Varying a minibinder against a Flavobacteriaceae PaaI-like thioesterase

The target was an acyl-coenzyme A thioesterase PaaI-like protein from Flavobacteriaceae, or possibly one domain of it, and the binder was an 80-residue miniprotein.

Target sequence: MNSNTQNTHLLASKKLIGSVISIGKDCATVKLTITNDMIVDTYNLSHGSFVFGLADYAAMVAVNKPTVVLGKATTKFLKPVVLNDEVTAVATLSDNSNGKKVIVTVDVKNQKNELVFEGEFVCFILEKHILED

Starting binder: DDDDDDNIVLEISVEFPLYGAAGTFVAVRDGDRYYLYFILPDGTEHLIGVLPAKERAALQSRLALFFDFFDELLRRARRS

In silico complex, binder last:
Amino acid sequence: MNSNTQNTHLLASKKLIGSVISIGKDCATVKLTITNDMIVDTYNLSHGSFVFGLADYAAMVAVNKPTVVLGKATTKFLKPVVLNDEVTAVATLSDNSNGKKVIVTVDVKNQKNELVFEGEFVCFILEKHILED
Amino acid sequence: DDDDDDNIVLEISVEFPLYGAAGTFVAVRDGDRYYLYFILPDGTEHLIGVLPAKERAALQSRLALFFDFFDELLRRARRS
Repeated sequence: MNSNTQNTHLLASKKLIGSVISIGKDCATVKLTITNDMIVDTYNLSHGSFVFGLADYAAMVAVNKPTVVLGKATTKFLKPVVLNDEVTAVATLSDNSNGKKVIVTVDVKNQKNELVFEGEFVCFILEKHILED
Repeated sequence: DDDDDDNIVLEISVEFPLYGAAGTFVAVRDGDRYYLYFILPDGTEHLIGVLPAKERAALQSRLALFFDFFDELLRRARRS
């Protein structure tokens, strides 16, 4: 069984959300470069939604089921992210006693290998796509 | 009446430890709508959006409203 194939979020924007670098058995690595579309002030500070979107995408890809959705996230924004930063999210599945509920930890580091974000994402694998009802 | 009336479908807690700031984004389903709240640590709730439940996929794009609101709070905290 080839676990390196992405089976979810296939239409996600590589430019705005991130590019998948690798998919492992219970992990995924996704990268995003902060561009002019993402900054909010004259100090070139990135809007926090982009680091969050990157981390969430990495978590969904790590679960890698077509019907995965986010239910809960607990997050810490540890350092600001600015224009031209290259941020890398590493998502790793935690043990879960319920096959439908999957807890994923995500660390995001910048190009200087500094931790800029960390989060815990509680994901759910639905029986059918959220919009099929 | 049921005190446990929340159909919370999305909950995101955010901390900015360097600035001592925090808040929680919550999407609550009530009937055919999602109500989007931002909740401060003191329990103050701000309604920041409403969308039809069939537009669940748009919920992700509405997170930008959450971060815009939180960024404004951080700017105010830095000035004090």

The site comprised a target strand running from Leu70 to Phe77, a helix carrying Gly48, Ser49, Phe52 and Asp56, and loop residues including His47 and Leu78. The binder's first strand paired with that strand through backbone hydrogen bonds, while Phe67 and Asp68, on its second helix, lay near target His47.

Nothing here was made or assayed; all structures and binding effects are predictions. Each variant was built on the best design so far, the incumbent, and compared with it.

1. E11W/I12A ranked far worse than the starting design and had no reliable pose. In the binder's first strand, Glu11 had lain against target Lys72 and made backbone bonds to Gly71 and Ala73, while Ile12 packed on Phe52 and Ala73. Tryptophan removed a charge complementary to the lysine and alanine shrank a hydrophobic contact; either could have been responsible.

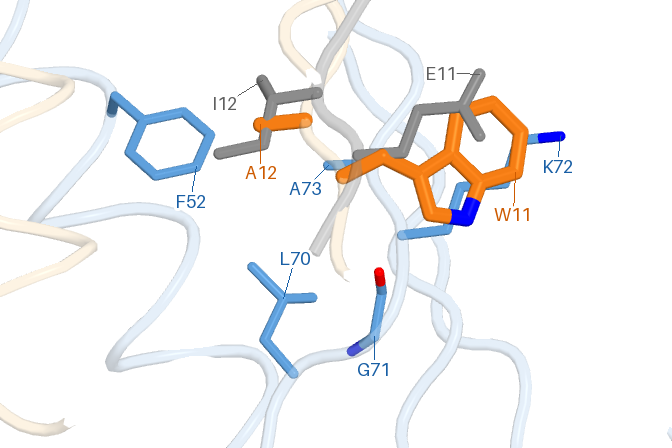
E11W/I12A laid onto the earlier pose near target Phe52, Lys72 and Ala73, with old side chains gray, new ones orange and target residues blue. These views use one predicted model apiece and draw its polar contacts as dashes; the text goes by what most predictions agree on, which may be fewer bonds.

2. Q60E/F67P left predicted binding essentially unchanged. Binder position 60 had no steady contact either way. Phe67 had packed against target His47, Gly48, Ser49, Phe52 and Phe77, whereas proline reached only His47. Binder Phe70 now met target Phe77, which may have compensated. The starting design stayed.

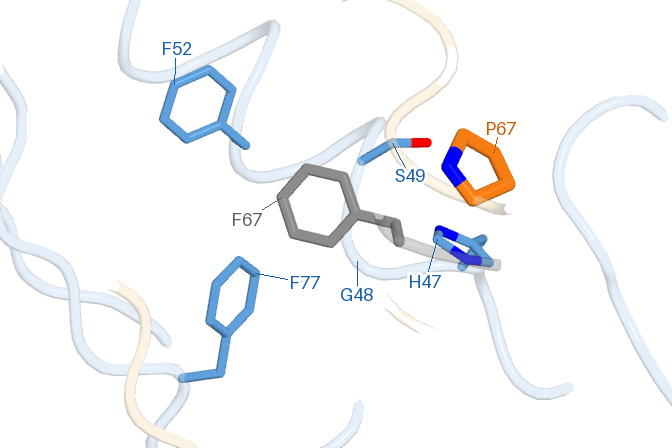
F67P beside target His47, Phe52 and Phe77.

3. E11D/I12V/F16L/L18D was predicted to be very harmful, and no dependable pose emerged. It shortened the binder side chains facing target Lys72 and Phe52, removed the aromatic ring against Phe77 and put a charge near Leu78. Several modest losses along the paired strand may have added up.

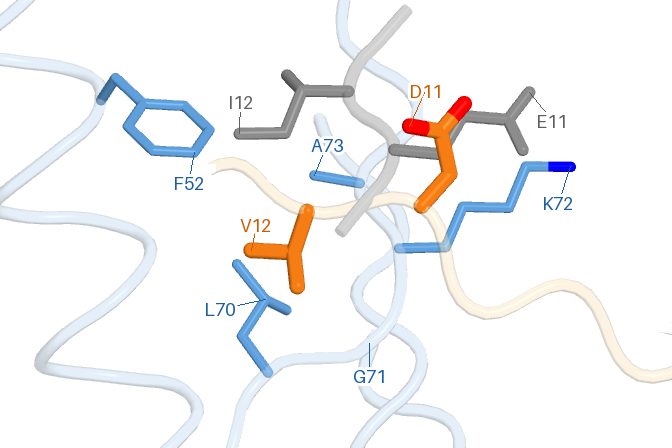
E11D/I12V with target Phe52, Lys72 and Ala73.

4. L18E/D71Q ranked about level with the incumbent and was not kept. Binder loop residue 18 only grazed target Leu78, whether leucine or glutamate, and Gln71 in the helix gave up a marginal contact with target His47. Neither original side chain seemed to contribute much.

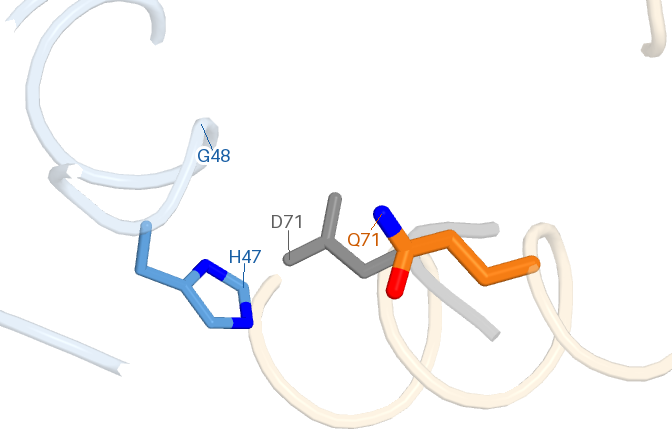
D71Q near target His47 and Gly48.

5. With E15F/R56M/D68R/D71Y, predicted binding was sharply reduced and the pose became uncertain. Binder Glu15 had rested on target Lys76, Asp68 had hydrogen-bonded to His47, and Arg56 and Asp71 were peripheral. Losing the acid beside the lysine or crowding His47 with larger side chains were both plausible, inseparable causes.

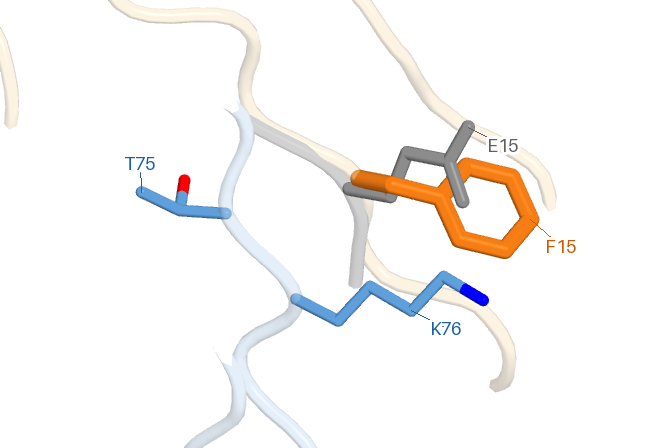
E15F near target Thr75 and Lys76.

6. I12Y/E15Q ranked far worse, with no convincing placement on the target. Glutamine kept the size of binder Glu15 but lacked its charge beside target Lys76. Tyrosine brought a bulky, hydroxyl-bearing ring to where Ile12 had fitted against target Phe52 and Ala73, perhaps more than that space could take.

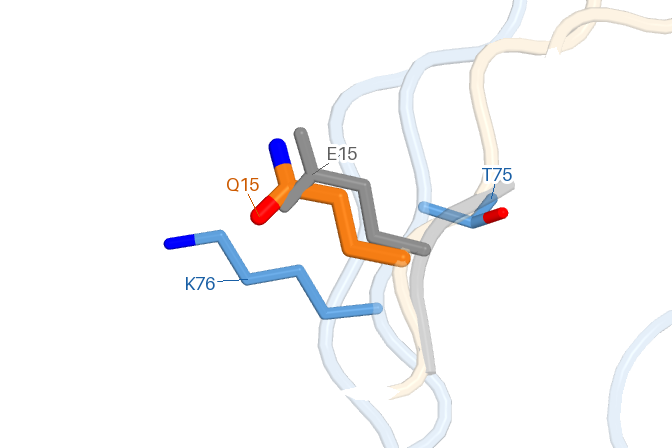
E15Q near target Thr75 and Lys76.

7. D2N/F16Y/P17V/D71E ranked better and became the incumbent. Binder Pro17 had packed on target Leu78; valine kept that contact, added Lys76 and made a backbone hydrogen bond with Phe77, although binder Glu15 lost its packing on Lys76. Valine has the backbone NH that proline lacks, so extended strand pairing was an attractive, if unisolated, explanation. Binder Tyr16 still packed on target Phe77, Glu71 brushed target His47 and Gly48, and Asn2 made no steady contact.

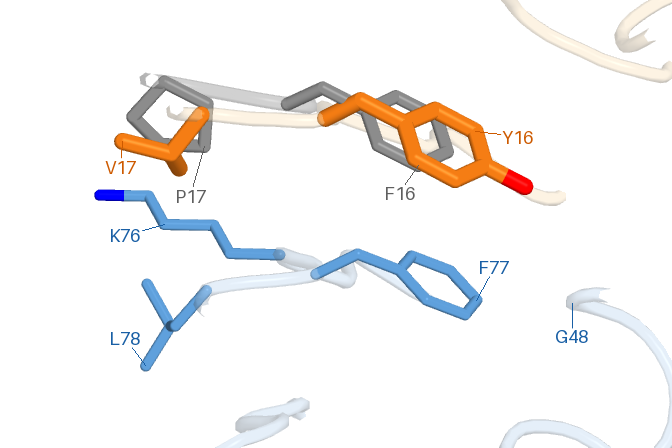
P17V/F16Y alongside target Lys76, Phe77 and Leu78.

8. V9A/I12V greatly reduced predicted binding, leaving no trustworthy pose. Binder Val9 had only skimmed target Leu70 and Gly71, and valine at 12 removed just a methyl group from the side chain against Phe52 and Ala73. That fit may have been exacting, though alanine at 9 could also have weakened the strand.

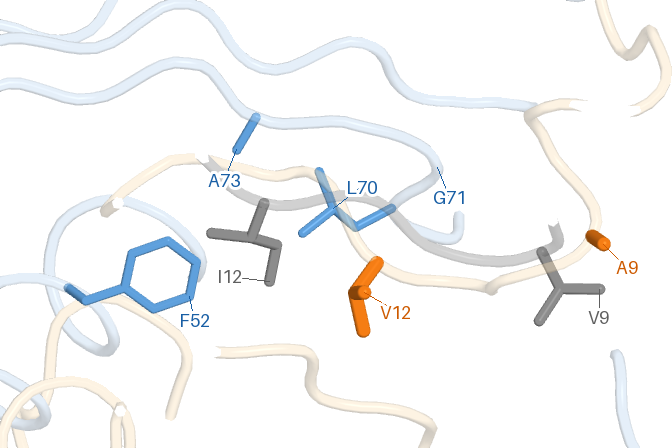
I12V/V9A laid onto the earlier pose, with target Phe52, Leu70, Gly71 and Ala73.

9. Y35D/A64R was predicted to be helpful and was carried forward. Neither binder position, 35 in the third strand or 64 in the second helix, touched the target steadily before or after, so the contacts did not explain the gain.

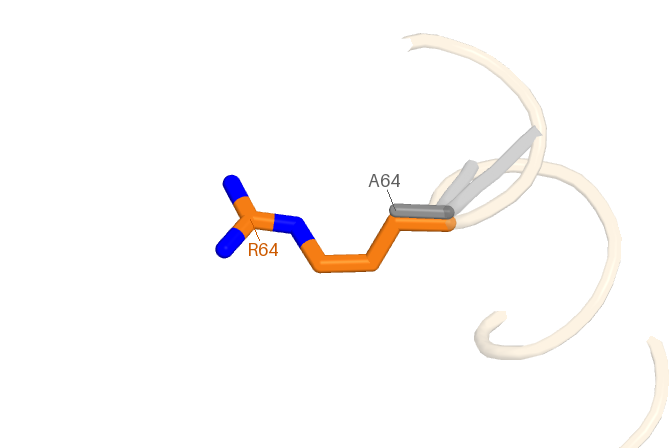
A64R, with no target residue close enough to be drawn.

10. Q60V/F66Y/F67M/R78A ranked worse. In the incumbent, binder Gln60 hydrogen-bonded to target Asp56, which valine could not do. Met67 retained target Ser49 and Phe77 from the phenylalanine's broader footprint. Binder Tyr66 made no steady contact, Ala78 lost a faint one with target Asp41 and Leu45, and Glu15 regained target Lys76. The missing hydrogen bond was one candidate cause among several.

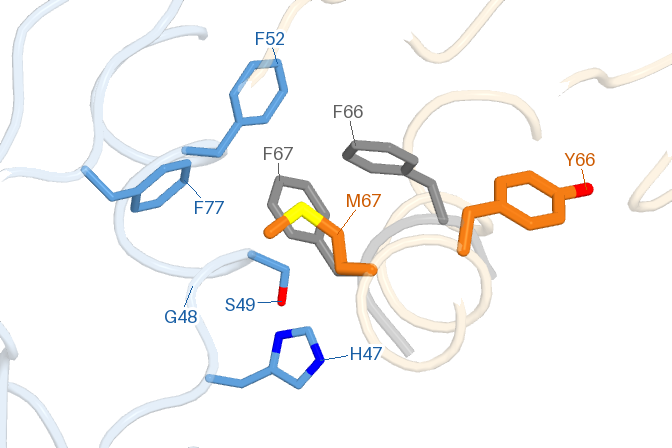
F67M/F66Y near target Ser49, Phe52 and Phe77.

11. Predicted binding was reduced by E15S/E71D. Binder Ser15 preserved the backbone bonds to target Thr75 and Phe77, while the shorter Asp71 no longer reached target His47. The visible change was small, so I could only suspect the lost charge near target Lys76 or the shorter reach from the helix.

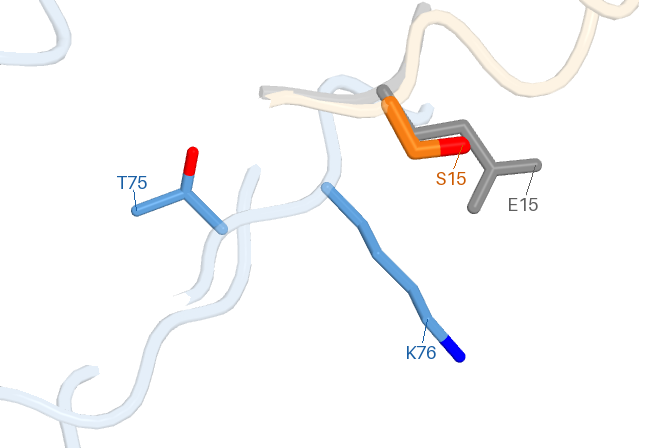
E15S beside target Thr75 and Lys76.

12. V9P/E11D ranked far below the incumbent and yielded no credible pose. Proline removed a backbone NH near the start of the binder's pairing strand and probably distorted it. Aspartate kept the charge of binder Glu11 beside target Lys72, but is shorter and generally less comfortable in a strand.

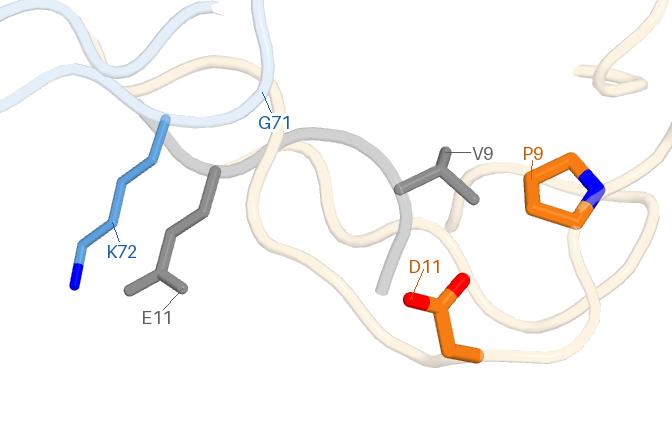
E11D/V9P laid onto the earlier pose near target Gly71 and Lys72.

13. V14T/F67D was predicted to be strongly harmful. Binder Thr14 still packed on target Phe77 and added a hydrogen bond to Thr75, but Asp67 touched only His47. Binder Leu10 lost target Gly71 and Asp68 lost its hydrogen bond to His47, while Glu15 regained Lys76. Since proline at 67 had been tolerated with similarly little contact, I suspected the added polarity near target Phe52 and Phe77 more than the missing ring.

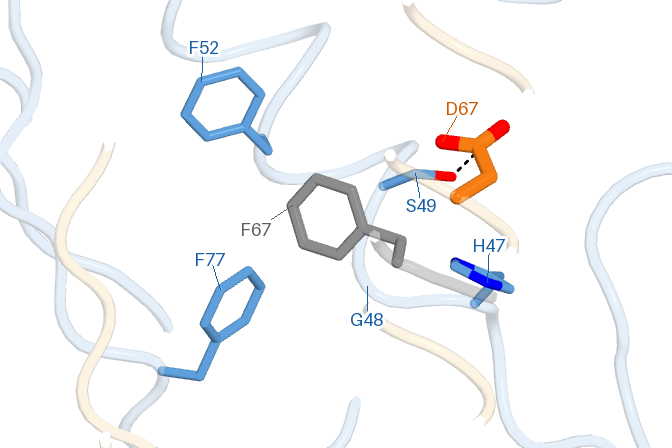
F67D near target His47, Phe52 and Phe77.

14. F67M/D68A improved predicted binding and took over as incumbent. Binder Met67 packed only on target Phe52, and Ala68 hydrogen-bonded to His47 through its backbone instead of a side chain. Elsewhere, binder Glu15 gained packing on target Lys76, Val17 on Phe77 and Gln60 on Leu70. A flexible methionine and a small, helix-favoring alanine may have let the binder settle more closely. F67M had also appeared in the poorer variant 10, so its value could depend on its neighbors.

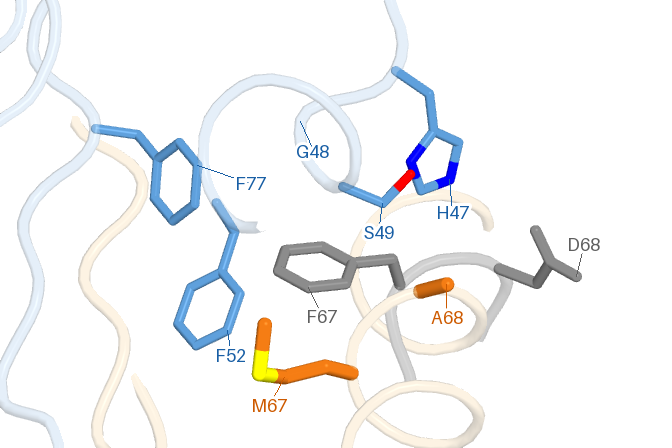
F67M/D68A near target His47 and Phe52.

15. L10Y/E11F ranked much worse. Binder Tyr10 kept target Leu70 but lost Gly71, while Phe11 preserved the backbone bonds and the packing on Lys72, without the complementary charge. Binder Leu18 picked up target Pro80, but Val17 lost its packing on Phe77 and Gln60 on Leu70. The two rings may have shifted the binder's seating.

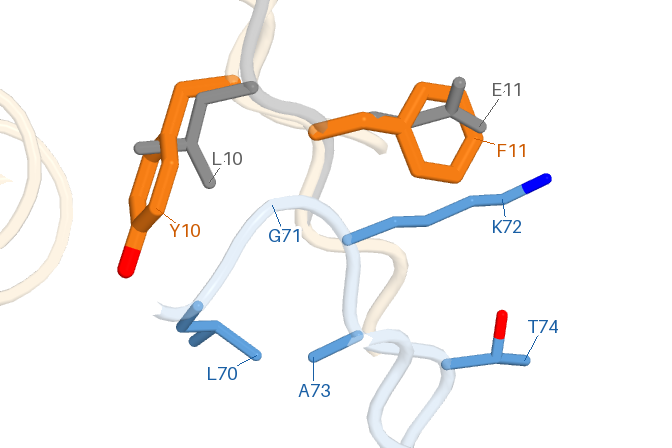
E11F/L10Y against target Leu70, Gly71 and Lys72.

16. For L10W/E15A, predicted binding was heavily reduced and no pose could be trusted. Tryptophan was perhaps too large for the place binder Leu10 had occupied against target Leu70 and Gly71, and Ala15 offered target Lys76 neither a long side chain nor a charge.

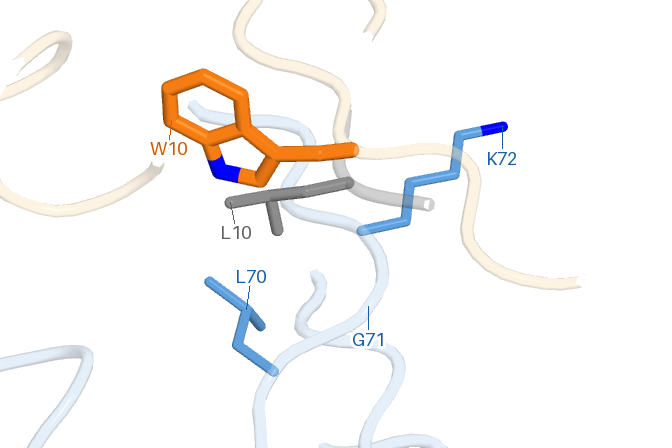
L10W laid onto the earlier pose near target Leu70, Gly71 and Lys72.

17. R56T/A68D ranked far worse. Binder Thr56 still packed on target Ile130, and the restored Asp68 hydrogen-bonded to and packed on His47. Binder Met67 gained target Ser49 and Phe77, but Ser13 lost its packing on Thr74, Val17 its packing on Phe77, and Gln60 its bond to target Asp56. Closer contact around His47 seemed to come at the expense of the rest, though either replacement could have caused this.

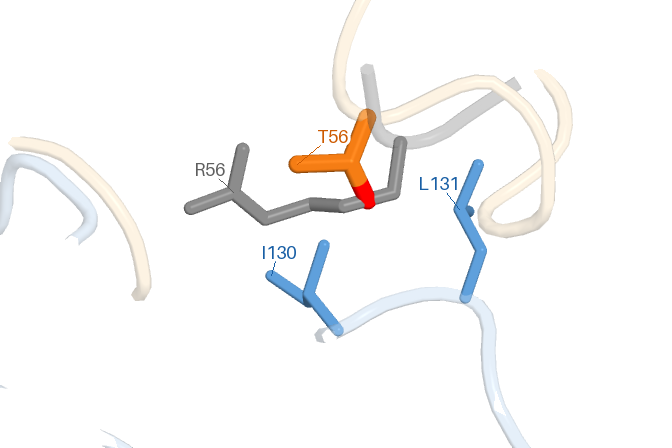
R56T near target Ile130 and Leu131, with the old binder laid onto the new pose.

18. I12V/R56M was predicted to be severely harmful and had no well-defined pose. It trimmed binder Ile12 against target Phe52 and Ala73 and removed the charge of binder Arg56, which had packed on Ile130. Both replacements had appeared in earlier variants that lost their pose, so neither could be singled out.

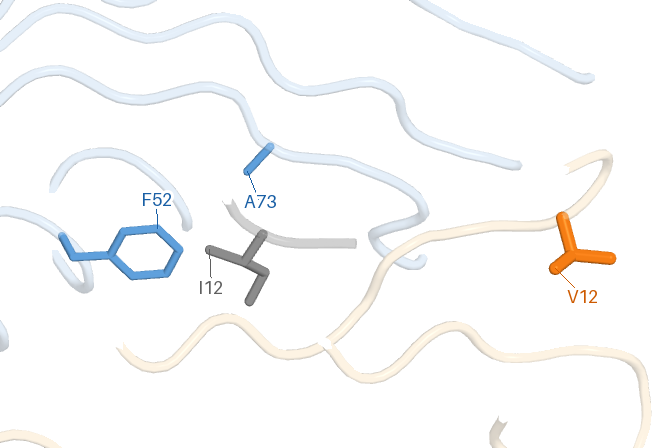
I12V laid onto the earlier pose beside target Phe52 and Ala73.

The best design was variant 14, carrying D2N/F16Y/P17V/Y35D/A64R/F67M/D68A/D71E. It ranked far better than the start, with a confidently predicted interface.

Final binder: DNDDDDNIVLEISVEYVLYGAAGTFVAVRDGDRYDLYFILPDGTEHLIGVLPAKERAALQSRLRLFMAFFEELLRRARRS

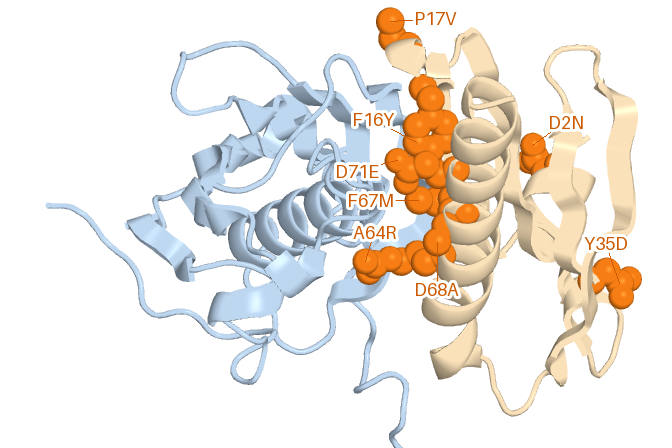
The final complex, with the target pale blue, the binder pale orange and side chains that differ from the start as orange spheres.

The predictions favored, above all, a binder strand paired with the target's Gly71 to Phe77 stretch through the backbones of residues 11, 13, 15 and 17. Along it, they favored leucine at 10 against target Leu70, isoleucine at 12 against Phe52 and Ala73, and glutamates at 11 and 15 beside Lys72 and Lys76. Valine at 14, an aromatic at 16 and valine at 17 covered target Phe77. Every variant altering binder position 10, 11, 12 or 15 ranked worse, although none changed one alone.

On the binder helix, the favored arrangement had Arg56 against target Ile130, Gln60 hydrogen-bonded to target Asp56, Arg64 and Met67 on Phe52, and a small alanine at 68. In the final model, binder Glu71 hydrogen-bonded to target His47 and Gly48, and binder Arg75 formed a salt bridge with Asp41. The predictions argued against bulky rings at binder positions 10 to 12, trimming Ile12, proline within the pairing strand, and aspartate at 67 beside the target's aromatic patch.